# Editing a nanobody against the ManR PRD domain

The target was the PRD domain of the Bacillus subtilis transcriptional regulator ManR: KFLHYEVDFVTKEIKSLQKKHSLYFTDETFESLLLHTLLMVRRIKMKQPISLSPKEMAAVKKKKEYQWTFACLQRLEPVFAIRFPEEEAVYLTLHILGGKVRYPLQ

The starting binder was a 122-residue nanobody: QLQLVESGGGLVQAGGSLRLSCTASGFGYRMGWFRQGPGKEREFVASINVADGSTYYADSVKGRFTISRDNAKNTLYLQMNSLKSEDTAVYYCATRLLDLPYPGSPEVYLYWGKGTRVTVSS

Predicted complex (target, then binder):
Amino acid sequence: KFLHYEVDFVTKEIKSLQKKHSLYFTDETFESLLLHTLLMVRRIKMKQPISLSPKEMAAVKKKKEYQWTFACLQRLEPVFAIRFPEEEAVYLTLHILGGKVRYPLQ
Amino acid sequence: QLQLVESGGGLVQAGGSLRLSCTASGFGYRMGWFRQGPGKEREFVASINVADGSTYYADSVKGRFTISRDNAKNTLYLQMNSLKSEDTAVYYCATRLLDLPYPGSPEVYLYWGKGTRVTVSS
């Protein structure tokens, strides 16, 4: 289980990301991003970060969403007393790319 | 390096059927078909989870198209029935290696074939 302040801080960061970049997430996507960000923190603390191929890393790191995600994670580093590996930033970037709704849809 | 090659495209009459194939050097976590019509953005058609065989379809093709695979031949199929003129497009095979929840989002598929052309005449 995650502590209340951990959930609140990650929630605040995801909402800030949405506002800064005019992103819309469904409730399901938002909950998934929150959960996977918190699980990422646990993986990093357990020293079990995910592994990605060089092709996957290169393809995602050139996306503007990667830069947004990297900046967001840098703000989370002091909150959790961790350092985010690039592989985890790429993984979270894929959640943003896969879950975002292109604006405008109306 | 993972490579995907589509085949089976061609000219077909409306109401007809066509089967597309995608030969892969290996399957990722999820295999998918996407298509791009004239002047349109690439859109999702169908995907299949390689391990459990569960499928997901775009609403526009449900009931008419069937995605399947033959793991022994590393081949993905798209059976297209009751074809309509709006199905005219270049069809792409794609895969992703990661376990992600977004079965229809093209941005999470990182390996793509070069496409096969399907033209549906009235």

The site included a helical stretch of the target from Tyr91 to Gly99 and a neighbouring patch containing Leu52, Lys55, Glu56 and Val60. The nanobody met both with its long CDR3 loop. Numbering is sequential along each chain and follows no antibody scheme. All structures and effects described here came from comparing computed models of the complex, and none was measured.

## The CDR3 contact surface

The first candidate, Leu98→Val in CDR3, was expected to leave affinity about the same. Leucine had rested against target Leu52 and Tyr91, whereas valine touched target Glu56, Tyr91 and Leu94. Further along the loop, contacts formed with target Val101 and Arg102, but binder Glu107 came near the similarly charged target Glu65. Gains and losses may have cancelled, and the starting design remained the current lead.

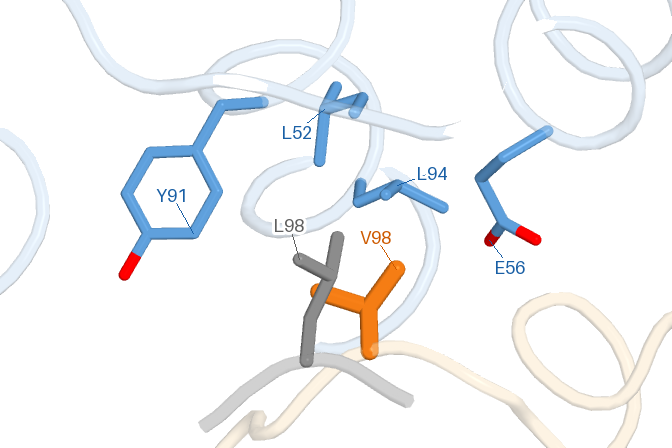
Leu98→Val, with the old side chain in gray, the new one in orange, and target Leu52, Glu56, Tyr91 and Leu94 in blue. Dashes in these pictures mark polar contacts in a single prediction; a bond that most other predictions lack is treated as absent in the text.

Ser105→Asn was predicted to reduce affinity. Serine had sat against target Gly98, and with asparagine the nanobody could not be placed reliably. The longer amide may have fitted poorly in this version of the loop, so serine stayed.

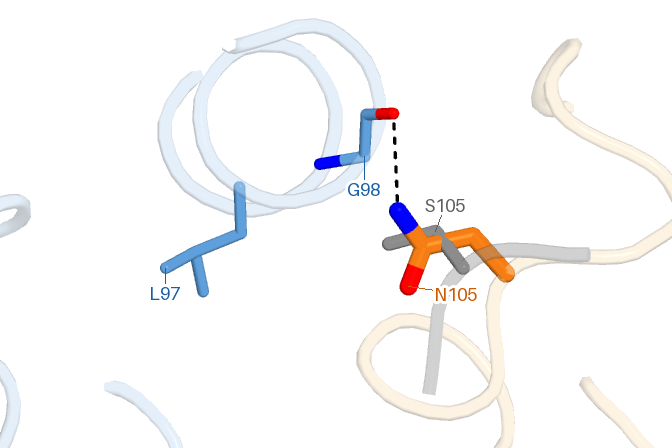
Ser105→Asn beside target Leu97 and Gly98.

With Leu100→Tyr, expected affinity fell. Leucine had nestled among target Tyr91, Leu94 and His95, which lie together on one face of the helix. The tyrosine model was too uncertain to interpret, but a rigid ring with a polar tip plausibly suited that spot less than a compact aliphatic group.

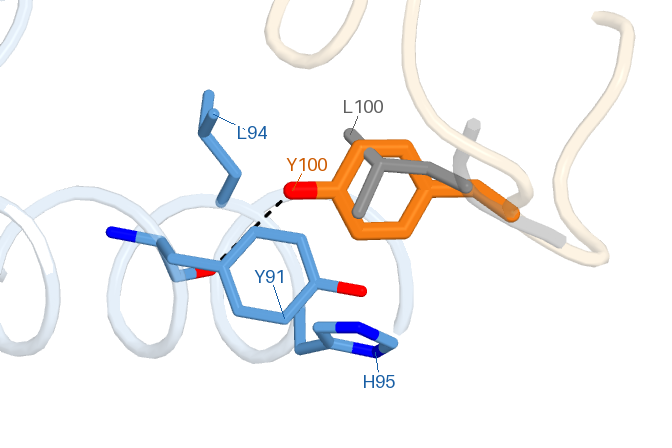
Leu100→Tyr with target Tyr91, Leu94 and His95.

Tyr111→Gln, at the end of CDR3, was expected to reduce affinity. Tyrosine had lain against target Lys55, and the glutamine candidate had no dependable binding mode. An aromatic ring offers a broad surface to lysine's hydrocarbon stem, which glutamine probably could not match.

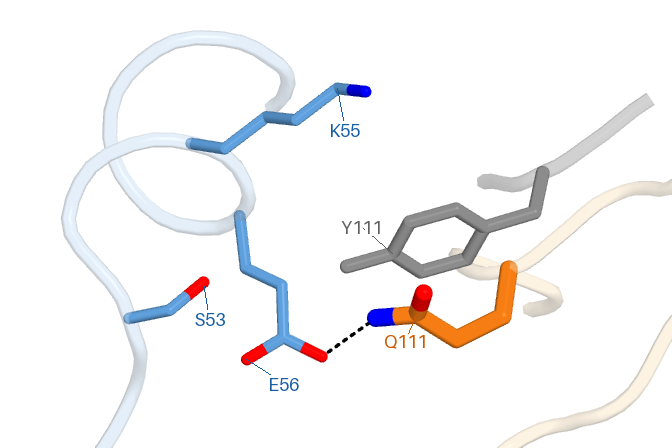
Tyr111→Gln near target Ser53, Lys55 and Glu56.

Leu100→Trp lowered predicted affinity. No trustworthy arrangement replaced leucine's contacts with target Tyr91, Leu94 and His95. Together with the tyrosine result, this suggested a space too tight for large aromatic rings, however much hydrophobic surface they offered.

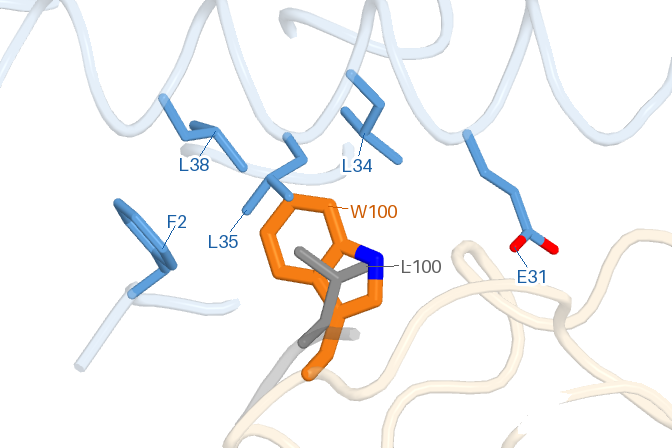
Leu100→Trp, with the old binder laid onto the new pose and target Phe2, Glu31, Leu34, Leu35 and Leu38 drawn.

The next candidate, Tyr102→Phe, was expected to bind more weakly. Tyrosine had covered target His95, Gly98 and Gly99 and hydrogen-bonded to both the backbone and side chain of His95. Phenylalanine lacks only the hydroxyl, so that group's bonding probably mattered, although the new complex was too uncertain to confirm it. None of these edits was kept.

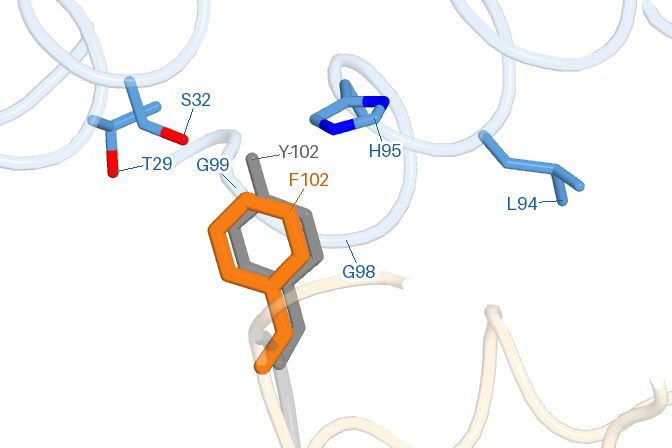
Tyr102→Phe among target Thr29, Ser32, Leu94, His95, Gly98 and Gly99.

## CDR2 and the start of CDR3

Ser54→Ile, in CDR2, made no appreciable difference to predicted affinity. Neither residue held a steady contact with the target. Binder Phe44, Tyr57 and Ala58 picked up contacts with the target's C-terminal tail, while binder Pro101 and Ser105 lost theirs with the helix. This looked like an even trade, and the edit was dropped.

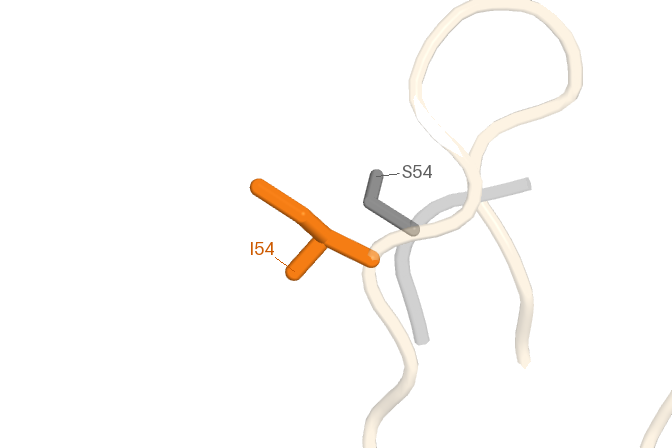
Ser54→Ile, with no target residue close enough to draw.

The paired edits Leu97→Val/Asp99→Pro were expected to enhance affinity. Binder Leu97 had pressed against target Glu56, which valine only grazed. Binder Asp99 had hardly reached target Tyr91, whereas proline made a backbone hydrogen bond to it. Binder Gln1 also met target Lys55, though binder Tyr102 lost its bond to the side chain of target His95.

Proline restricts the backbone and may have held its carbonyl in a useful orientation. Removing a charge beside a hydrophobic patch could also have helped. Neither edit was tried alone, so the credit belonged to the pair, which became the current lead.

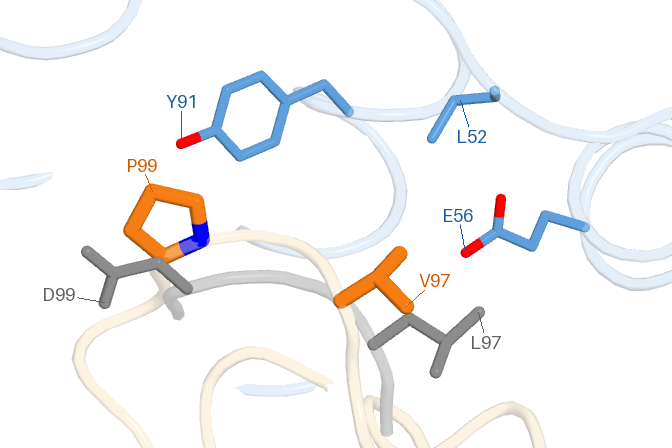
Leu97→Val/Asp99→Pro with target Leu52, Glu56 and Tyr91.

## The middle of CDR3 and the end of the target helix

Adding Pro103→Met left expected affinity essentially unchanged. Proline had touched target Gln106, while methionine found no lasting partner. Binder Tyr102 regained its bond to the target His95 side chain, but binder Gln1 and Pro101 lost their packing. The proline's contact with the tail seemed dispensable, yet methionine offered no advantage and was not retained.

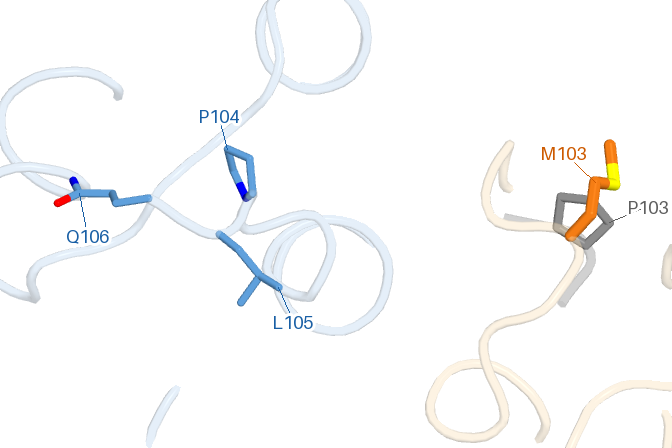
Pro103→Met alongside target Pro104, Leu105 and Gln106.

Gly104→Met was predicted to be neutral for affinity. Glycine had only brushed target Tyr103, and methionine made no consistent contact, so its added surface apparently went unused. Hydrogen bonds appeared from binder Gln1 to target Lys55 and from binder Glu41 to target Gln106, but the current lead stood.

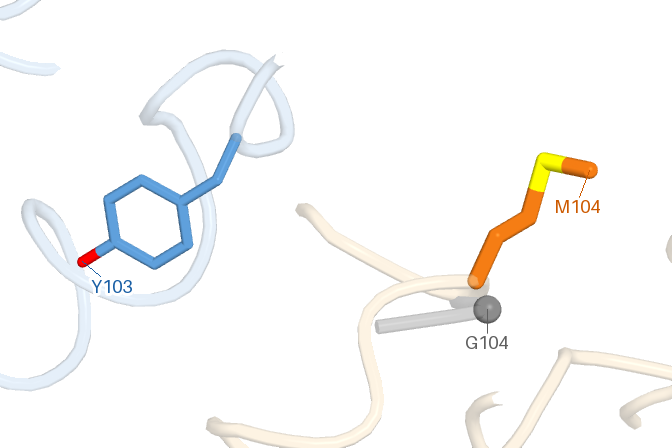
Gly104→Met next to target Tyr103.

Pro99→Phe/Tyr102→Phe was expected to reduce affinity. In the current lead, these positions had hydrogen-bonded to target Tyr91 and the backbone of target His95, and the tyrosine also lay against target His95, Gly98, Gly99 and Leu105. The candidate gave no reliable complex. The earlier Tyr102→Phe result made the missing hydroxyl a suspect, but the cost of replacing proline could not be separated out.

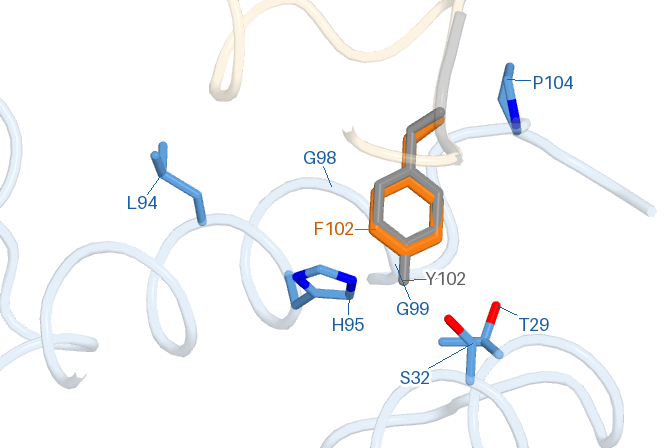
The Tyr102→Phe edit of the pair, with target residues including His95, Gly98, Gly99 and Pro104.

Ser105→Asn, now made alongside Val97 and Pro99, was expected to enhance affinity greatly. Serine in this background had leaned on target Tyr103. Asparagine instead hydrogen-bonded to the backbone of target Gly98, and binder Tyr102 recovered its bond to the target His95 side chain. Glycine leaves its backbone accessible, making it a natural partner for an amide.

This candidate became the current lead. The same edit had been unfavorable in the starting design, so the changes at 97 and 99 had presumably altered how the loop presented position 105. An edit rejected in one loop can deserve another try once that loop has changed.

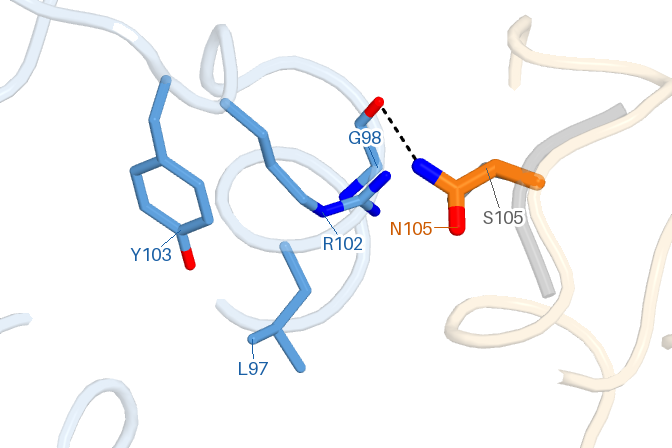
Ser105→Asn with target Leu97, Gly98, Arg102 and Tyr103.

## The Leu52 patch and CDR2

On this background, Leu98→Val had little effect on predicted affinity. Valine kept leucine's contact with target Tyr91 but no longer reached target Leu52. Meanwhile, binder Asn105 settled against target Gly98 and binder Tyr111 hydrogen-bonded to target Glu56, perhaps compensating for the shorter side chain. Leucine was retained.

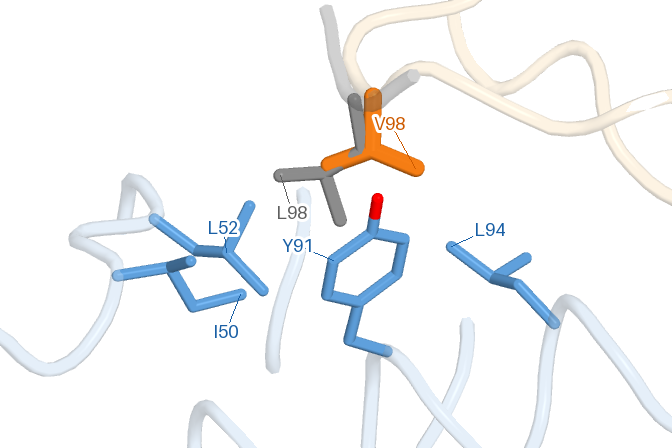
Leu98→Val amid target Ile50, Leu52, Tyr91 and Leu94.

Asn49→Lys, in CDR2, was expected to enhance affinity slightly. Neither residue engaged the target steadily, and the only new contact was the packing of binder Asn105 against target Gly98. That had also appeared in the preceding neutral candidate, so the contacts did not explain the gain. Lys49 was carried into the current lead.

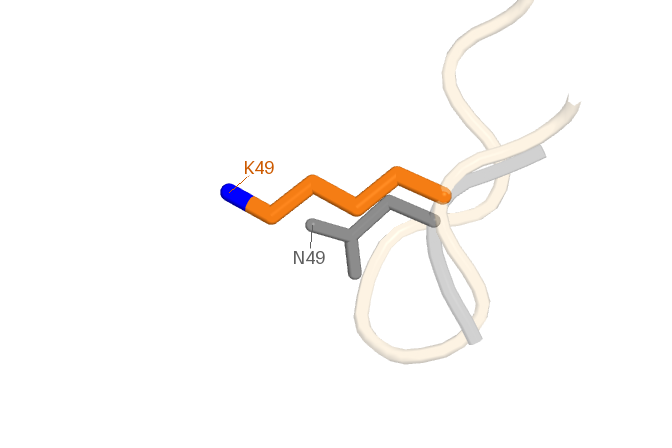
Asn49→Lys, with no target residue near enough to show.

## CDR3 along the Tyr91 to Gly99 face

Tyr102→His brought a large drop in expected affinity. Tyrosine had bonded to target His95 while covering target Gly98 and Gly99, and histidine yielded no credible placement. Histidine can form hydrogen bonds but has a shorter reach. Since phenylalanine had also fared poorly, the position seemed to need both the ring and the hydroxyl at its far end.

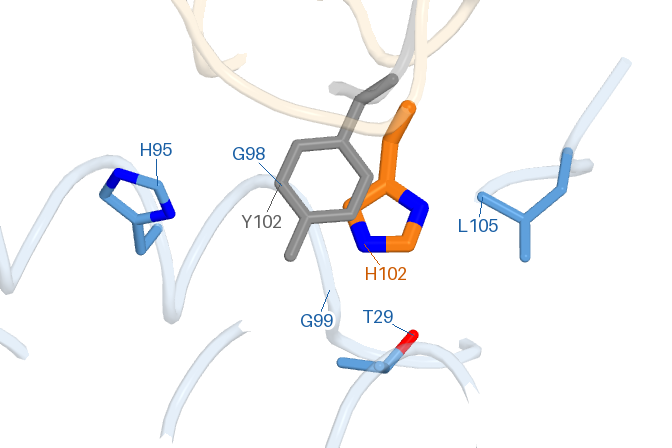
Tyr102→His with target Thr29, His95, Gly98, Gly99 and Leu105.

Leu100→Asp was predicted to reduce affinity sharply. Leucine had still been seated among target Tyr91, Leu94 and His95, and the aspartate candidate could not be positioned with confidence. Burying a carboxylate there would probably cost its hydration with little in return. With the aromatic results, this pointed to a need for both moderate size and nonpolar character.

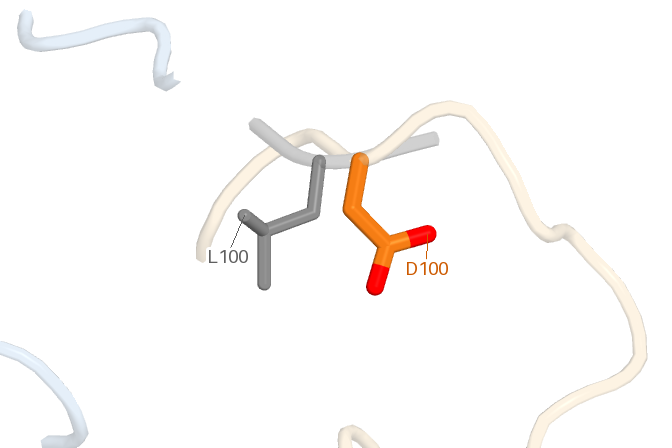
Leu100→Asp, with the old binder overlaid on the new pose and no target residue close enough to draw.

For Leu98→Val/Gly104→Arg, the expectation was reduced affinity. Valine again kept target Tyr91 and lost target Leu52, while arginine, like the glycine before it, had no steady partner. Binder Gln1 also let go of target Lys55. Valine alone had been neutral in earlier backgrounds, which cast suspicion on arginine or the combination, but arginine was never tried separately.

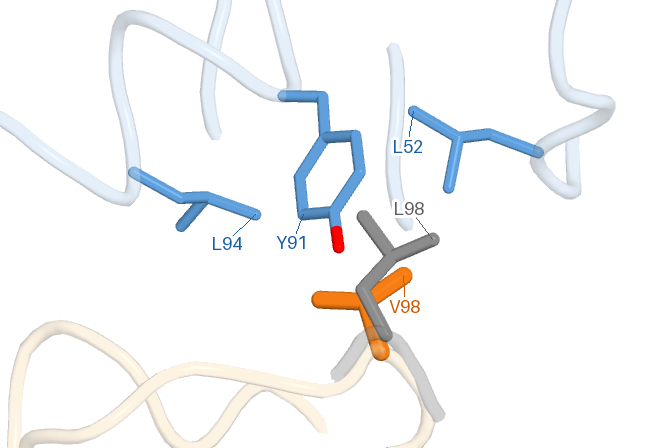
The Leu98→Val edit of the pair, with target Leu52, Tyr91 and Leu94.

Asn105→Met was expected to weaken binding substantially. Asparagine had both touched target Gly98 and hydrogen-bonded to its backbone, whereas the methionine complex was too uncertain to read. Methionine's side chain cannot donate that bond, which fitted the idea that this loop needed a polar group of suitable reach here.

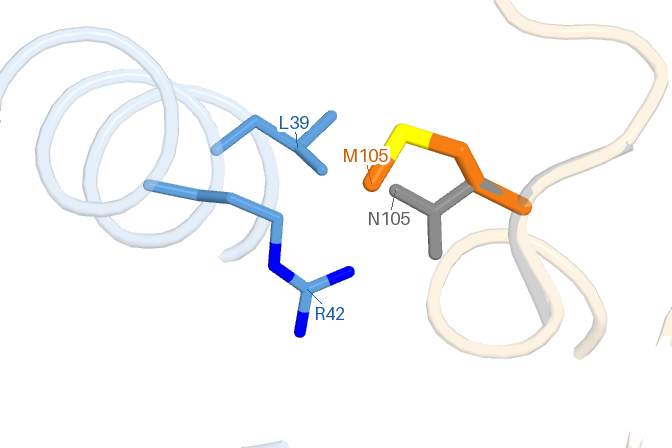
Asn105→Met, with the old binder superimposed on the new pose and target Leu39 and Arg42 drawn.

## The whole interface

The best design overall carried Asn49→Lys/Leu97→Val/Asp99→Pro/Ser105→Asn: QLQLVESGGGLVQAGGSLRLSCTASGFGYRMGWFRQGPGKEREFVASIKVADGSTYYADSVKGRFTISRDNAKNTLYLQMNSLKSEDTAVYYCATRVLPLPYPGNPEVYLYWGKGTRVTVSS

Its expected affinity was far higher than that of the starting nanobody, although the interface was predicted with only moderate confidence.

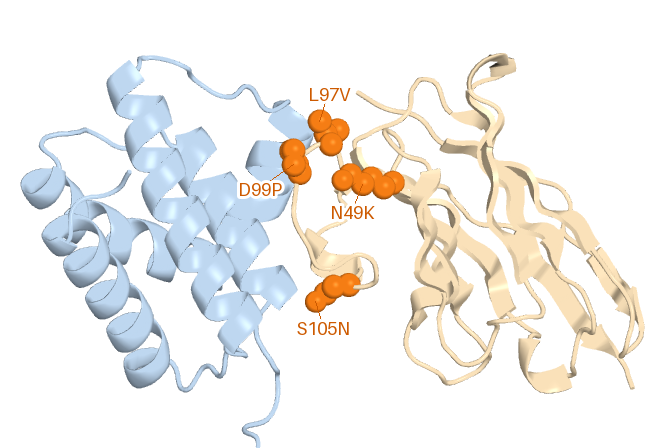
The whole final complex, with the target in pale blue, the binder in pale orange and the side chains that differ from the start as orange spheres.

The predictions favored a CDR3 that combined close hydrophobic packing with hydrogen bonds to the target helix. The key binder residues were a medium-sized aliphatic Leu100 against target Tyr91, Leu94 and His95, a hydroxyl-bearing Tyr102 at target His95, and the Asn105 amide at the backbone of target Gly98. Asparagine helped only once the Val97/Pro99 pair was in place. At the neighbouring patch, the models preferred aromatic Tyr111, which finally lay against target Lys55 and Glu56 and hydrogen-bonded to target Ser53. Binder Lys49 added a small, unexplained benefit.

The single edits tried at binder positions 54, 98, 103 and 104 were tolerated but gained nothing. The predictions argued against large aromatics or aspartate at 100, phenylalanine or histidine at 102, methionine at 105, glutamine at 111, and valine at 98 combined with arginine at 104.